# Fitting a minibinder to a Bacillaceae response regulator

A phenylalanine juts from a helix of the target, a Bacillaceae response regulator, with a methionine and a leucine nearby and charged residues around them. A 64-residue minibinder is built against this site.

Target: MGKKMMYIVDDQMGIRFLLKEIILDAGYEVKEFENGQDMLKECETGQPAFVFVDYNMPFMNGRQVAEELEKRFGEETGVCIMSGFTIQETDLKETPSNVKKFLEKPFDVAEIKSLLKQHVSQDVQ

Starting binder: PPLPEAELERLIDLFMEAMAKHAEHLSPFAGMSDAEKRAELRRFIEEMGDPAWIERQLRDLLAR

All structures here are computer models, and every outcome is predicted from them rather than measured. Each variant mutates the running best, is compared with it, and replaces it only if it fares better.

## 1. H22F/F29Y

Is H22F/F29Y likely to make the binder stickier toward the target? Yes, likely stickier, and it becomes the running best. Binder loop residue 22 adds the target's Phe17 to its contact with Glu21. Binder Phe29 only grazed the target's Met13, whereas Tyr29 packs against it and hydrogen-bonds to the target's Glu32. Either mutation could be responsible.

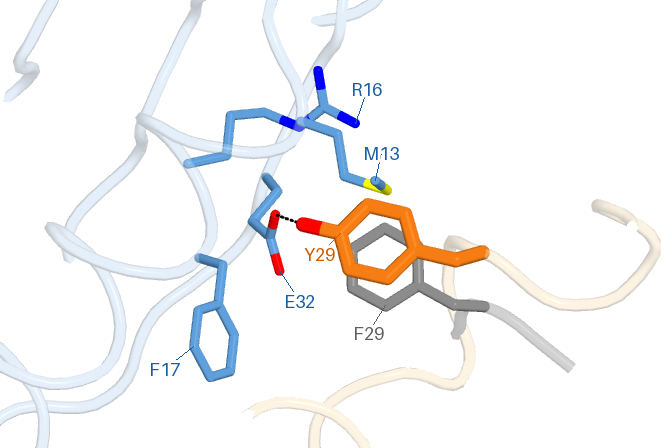
F29Y beside target Met13, Arg16, Phe17 and Glu32, with the old side chain gray, the new orange and the target blue. Each close-up shows one of several predicted models, with close polar atoms joined by dashes; the discussion ignores those that don't recur across predictions.

## 2. E40D/Q57D

What does E40D/Q57D do to predicted binding? It weakens it greatly. In the binder's third helix, Asp40 still touches the target's Met13 and gains a hydrogen bond to its backbone. In the fourth, Asp57 nearly loses the target's Leu18, where Gln57 packed. A short, charged side chain probably suits that greasy spot poorly.

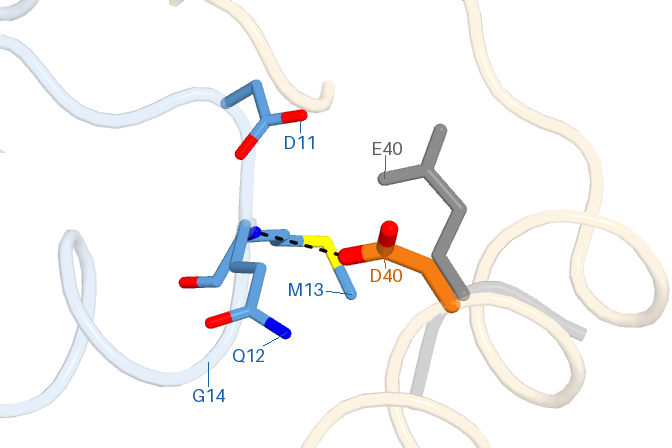
E40D near target Gln12, Met13 and Gly14.

## 3. F15Y/L61A

Is predicted binding preserved, improved, or reduced following F15Y/L61A? Reduced. In the binder's first helix, Tyr15 keeps the phenylalanine's contacts and hydrogen-bonds to the backbone of target Gly14. Binder Ala61, however, cannot reach the target's Phe17 and Glu21 as leucine did, which may outweigh the new bond.

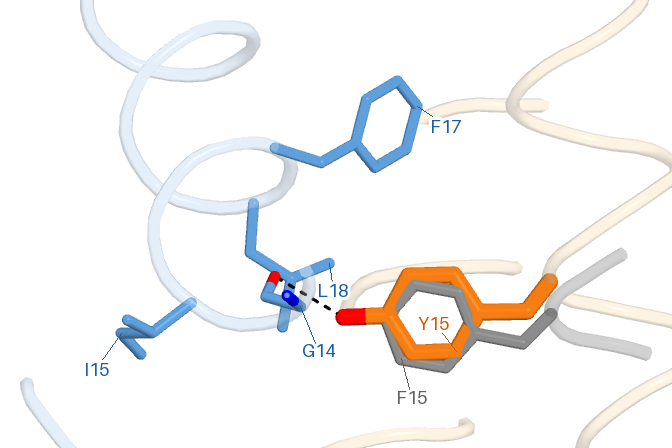
F15Y beside target Gly14, Phe17 and Leu18.

## 4. Y29P/E40W/E47Y

How does Y29P/E40W/E47Y look for binding? Very poor; predicted binding deteriorates sharply. Binder Pro29 gives up the packing on target Met13 and the hydrogen bond to target Glu32. Binder Tyr47 touches the target's Gln12 without glutamate's hydrogen bond, and binder Trp40 finds no partner beyond target Met13. The lost polar links are plausible causes.

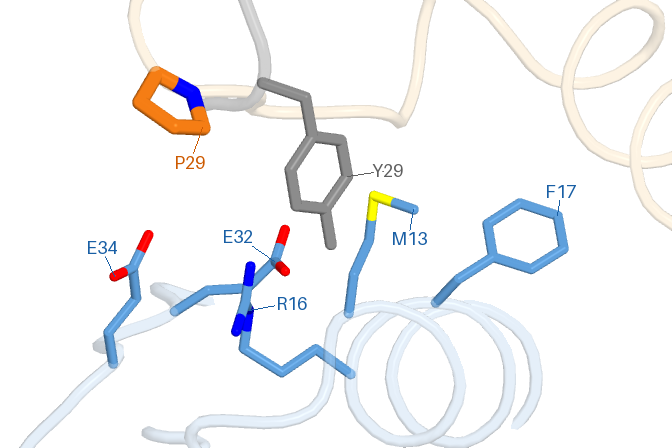
Y29P near target Met13, Glu32 and Glu34.

## 5. F22L/K37T/F44I

Is F22L/K37T/F44I likely to make the binder stickier? No, likely far less sticky. Binder Leu22 and Thr37 keep their predecessors' partners, but Ile44, in the third helix, misses the target's Leu18, which the longer phenylalanine reached. Binder His25 also lets go of target Glu21 and Leu24, suggesting a wider disturbance.

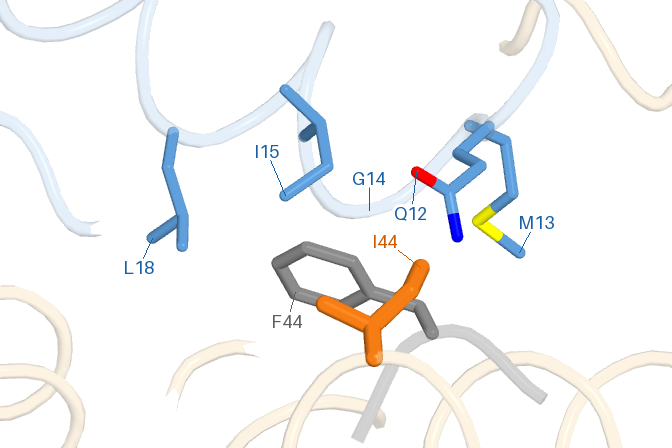
F44I beside target Gln12, Gly14, Ile15 and Leu18.

## 6. F22M/L26V/R64L

What does F22M/L26V/R64L do to binding in the model? It weakens it. Binder Met22 retains the ring's partners, but the shorter Val26 leaves the target's Phe17. At the binder's end, Leu64 cannot form arginine's salt bridge with target Asp25. Binder Tyr29 also loses its hydrogen bond, so several losses may contribute.

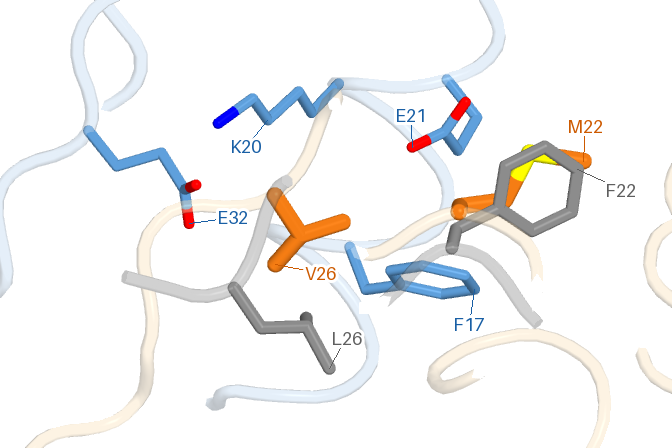
F22M/L26V near target Phe17, Lys20, Glu21 and Glu32.

## 7. L3I/E47D/G49N

Is predicted binding preserved, improved, or reduced after L3I/E47D/G49N? Improved, and these mutations join the running best. Binder Asp47 hydrogen-bonds to the target's Gln12 just as glutamate did, while binder loop positions 3 and 49 have no lasting target contact before or after. The contacts do not explain the gain.

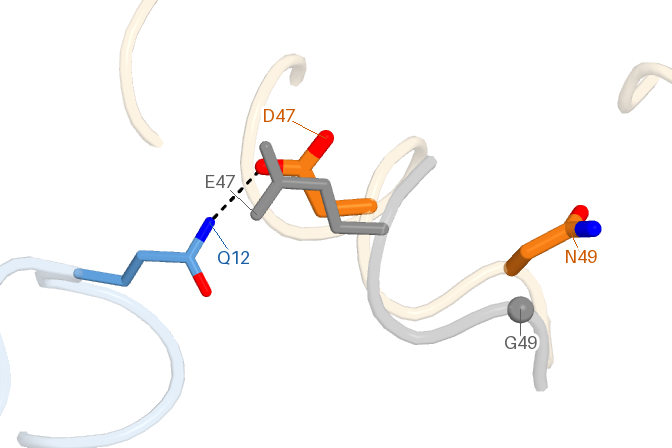
E47D/G49N with target Gln12.

## 8. R43S/W53V

How does R43S/W53V look? Poor; predicted binding deteriorates. Binder Trp53, in the fourth helix, spanned the target's Leu18, Pro106 and Phe107 and hydrogen-bonded to the Phe107 backbone. Little Val53 reaches only that proline, although binder Gln57 picks up a bond to the same backbone. Binder Arg43 had only a faint contact to lose, making tryptophan the likelier cost, but binder Asp47 also loses its bond to target Gln12.

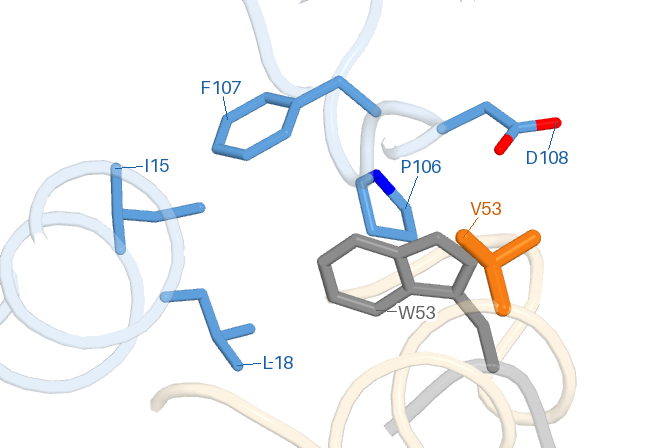
W53V beside target Leu18, Pro106 and Phe107.

## 9. A23P/S27E/D50N

Is A23P/S27E/D50N likely to make the binder stickier? Yes, likely stickier, so it becomes the running best. Positions 23 and 27, in the binder's second helix, make no sustained target contact, and binder Asn50 loosens aspartate's touch on target Pro106. The benefit may be indirect: binder Tyr29 gains packing on the target's Phe17 and Glu32 and a hydrogen bond to its Lys20, while binder Ala18 and Phe22 ease away.

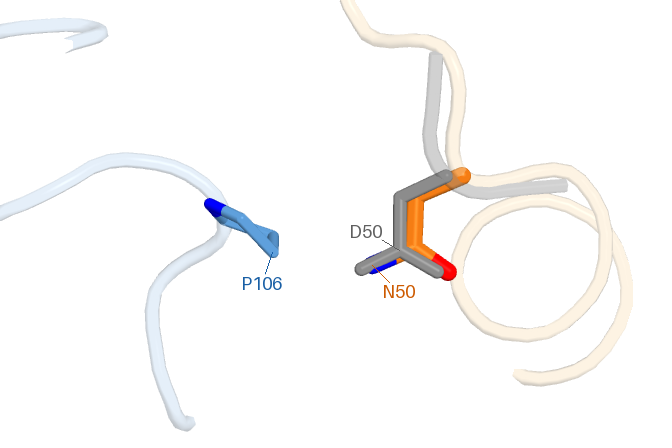
D50N beside target Pro106.

## 10. M19W/F22K/Q57D

What does M19W/F22K/Q57D do to predicted binding? It weakens it severely. Binder Trp19 keeps methionine's partners, target Met13 and Phe17, and binder Lys22 remains marginal like the ring it replaces. Binder Asp57 again slips from target Leu18, now skimming the acidic target Asp108. Binder Tyr29 loses target Phe17 and Lys20, perhaps displaced by the extra bulk.

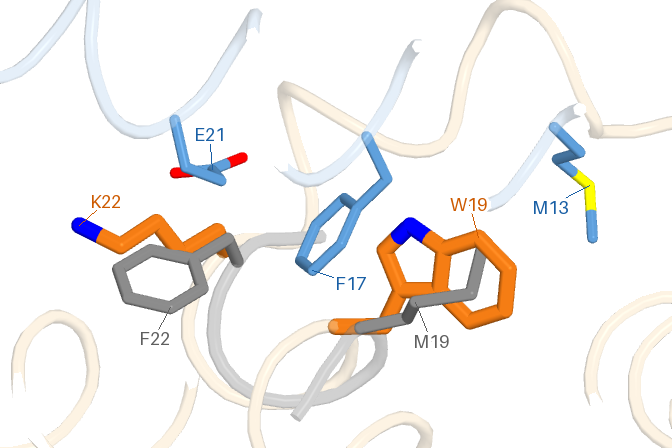
M19W/F22K near target Met13, Phe17 and Glu21.

## 11. P28K/Q57V

Is predicted binding preserved, improved, or reduced with P28K/Q57V? Greatly reduced. Binder Lys28 still touches target Glu32, and binder Val57 still touches target Leu18. Yet binder Tyr29 loses its packing on target Phe17 and Glu32 and its bond to target Lys20. The rigid proline may have been holding that loop in place.

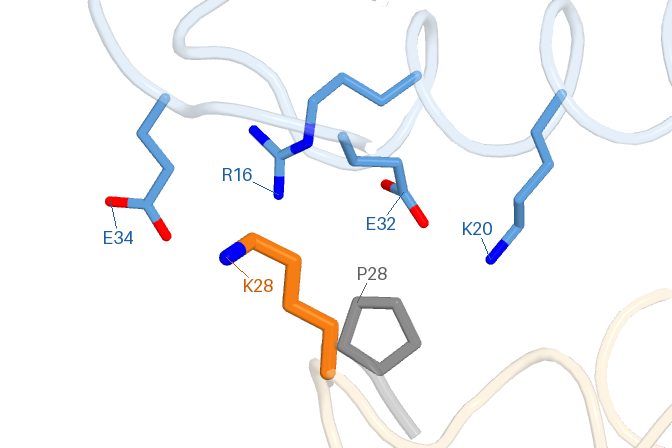
P28K near target Arg16, Lys20, Glu32 and Glu34.

## 12. F22H/Y29D

How does F22H/Y29D look in the model? Very poor; binding is expected to fall steeply. Binder His22 packs against target Phe17 and Glu21, which phenylalanine was only brushing. Binder Asp29 gains a salt bridge to target Arg16 but gives up tyrosine's hydrogen bonds and contact with target Phe17. It also sits near the target's Glu32 and Glu34, which probably repel it.

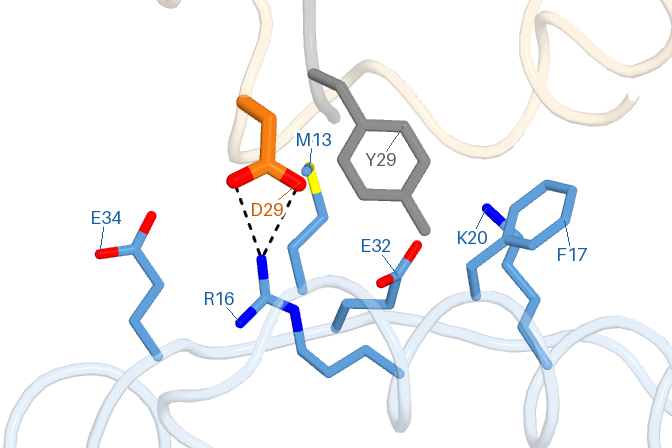
Y29D among target Arg16, Phe17, Lys20, Glu32 and Glu34.

## 13. F44Y/W53F/R64Y

Is F44Y/W53F/R64Y likely to make the binder stickier? No, likely less sticky. Binder Tyr44 loses target Gly14. Binder Phe53 stays on the target's Pro106 and Phe107 but misses its Leu18 and lacks the ring NH that bonded to the backbone. Binder Tyr64 forfeits the salt bridge to target Asp25. An aromatic ring alone seems insufficient, though the costs cannot be separated.

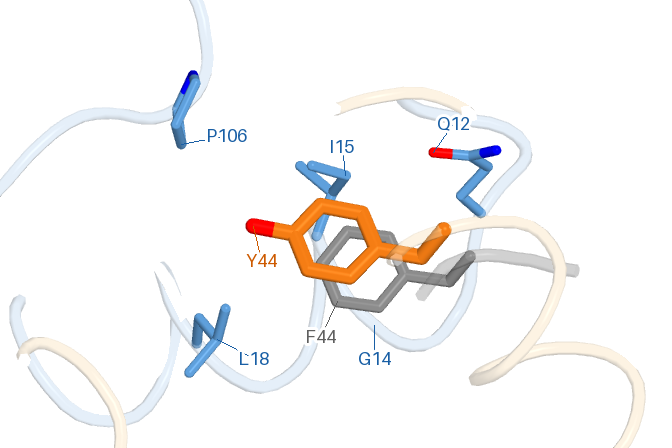
F44Y beside target Gln12, Gly14, Ile15 and Leu18.

## 14. M19I/K37F/D47H

What does M19I/K37F/D47H do to computed binding? It weakens it greatly. Binder Ile19, branched and shorter than methionine, keeps target Phe17 but loses target Met13, which binder Phe37 touches as lysine did. Binder His47 meets target Gln12 without aspartate's hydrogen bond. Binder Tyr29 again loses target Phe17 and Lys20, so the damage may be shared.

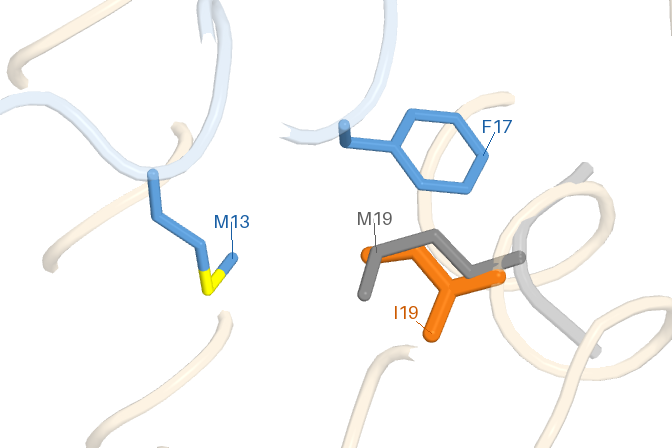
M19I beside target Met13 and Phe17.

## 15. L26G/R43N/D47N

Is predicted binding preserved, improved, or reduced following L26G/R43N/D47N? Much reduced. Binder Asn47 loses the hydrogen bond to target Gln12, hinting that a carboxylate is the better acceptor here. Binder positions 26 and 43 had little contact to lose, but glycine may loosen the second helix, and nearby Tyr29 drops its bond to target Lys20.

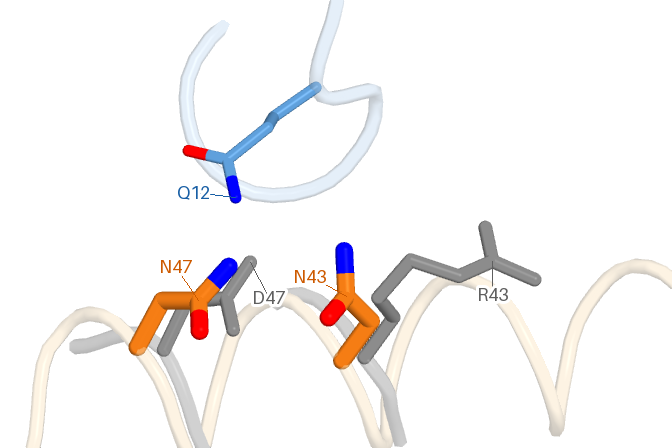
D47N/R43N with target Gln12.

## 16. F15Y/M19Q/K37E

How does F15Y/M19Q/K37E look? Poor; modelled binding deteriorates. Binder Tyr15 again bonds to the backbone of target Gly14, and binder Glu37 touches target Met13 as lysine did. Polar Gln19 and the binder's unchanged Leu41 both lose that methionine, although binder Glu40 gains it. Thinner hydrophobic cover is a plausible explanation.

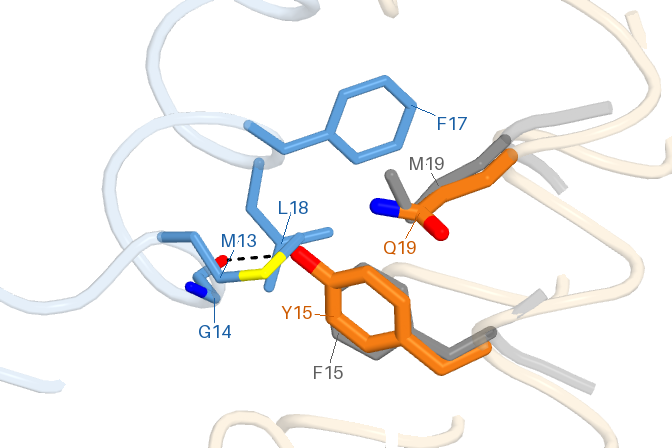
F15Y/M19Q near target Met13, Gly14, Phe17 and Leu18.

## 17. M32R/L58F/L61M

Is M32R/L58F/L61M likely to make the binder stickier? No, likely far less sticky. Binder loop residue 32 trades packing on target Met13 for a salt bridge with target Glu34, uncomfortably close to the target's positive Arg16. Binder Met61 keeps leucine's partners. Binder Phe58 now packs against target Leu18, but binder Phe15 loses it, which suggests crowding.

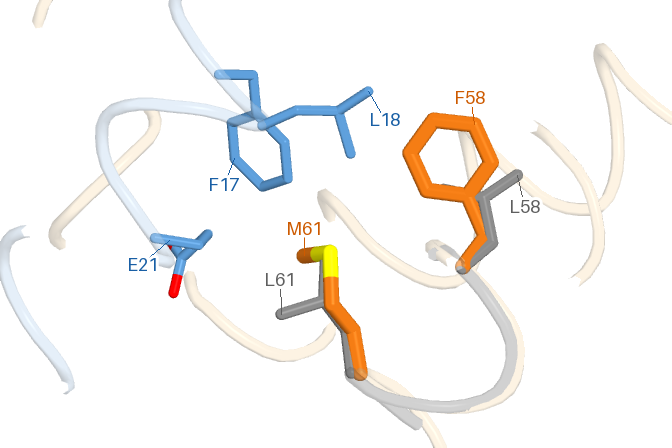
L61M/L58F beside target Phe17, Leu18 and Glu21.

## What the target wants

The overall best is variant 9, carrying L3I/H22F/A23P/S27E/F29Y/E47D/G49N/D50N. It is predicted to bind far better than the start, with a confidently modelled interface.

Final binder: PPIPEAELERLIDLFMEAMAKFPEHLEPYAGMSDAEKRAELRRFIEDMNNPAWIERQLRDLLAR

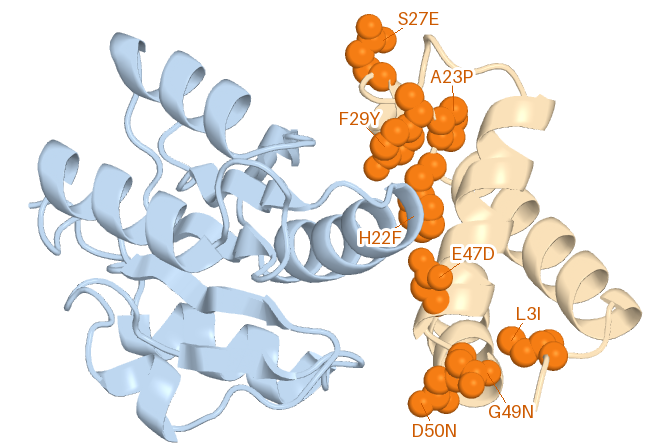
The final complex, with the target pale blue, the binder pale orange and side chains that differ from the start as orange spheres.

Because mutations always come in groups, preferences at single positions are inferences. The predictions favor hydrophobic cover over the target's Met13, Phe17 and Leu18, supplied by binder Phe15, Met19, Met32, Leu41, Phe44 and Leu61. They favor binder Trp53, which both packs and hydrogen-bonds at target Phe107, and binder Tyr29, which joins ring packing to hydrogen bonds with target Lys20 and Glu32, perhaps steadied by binder Pro28.

Around the rim, the favored design pairs an acid at binder 47 with target Gln12, binder His25 with target Glu21, and binder Arg64 with target Asp25, while keeping neutral Gln57 against target Leu18.

The predictions argue against shrinking the core side chains, crowding target Leu18, or putting an acid at binder 29 or 57 or a positive charge at binder 32. A new hydrogen bond or salt bridge appears to be poor compensation for lost packing.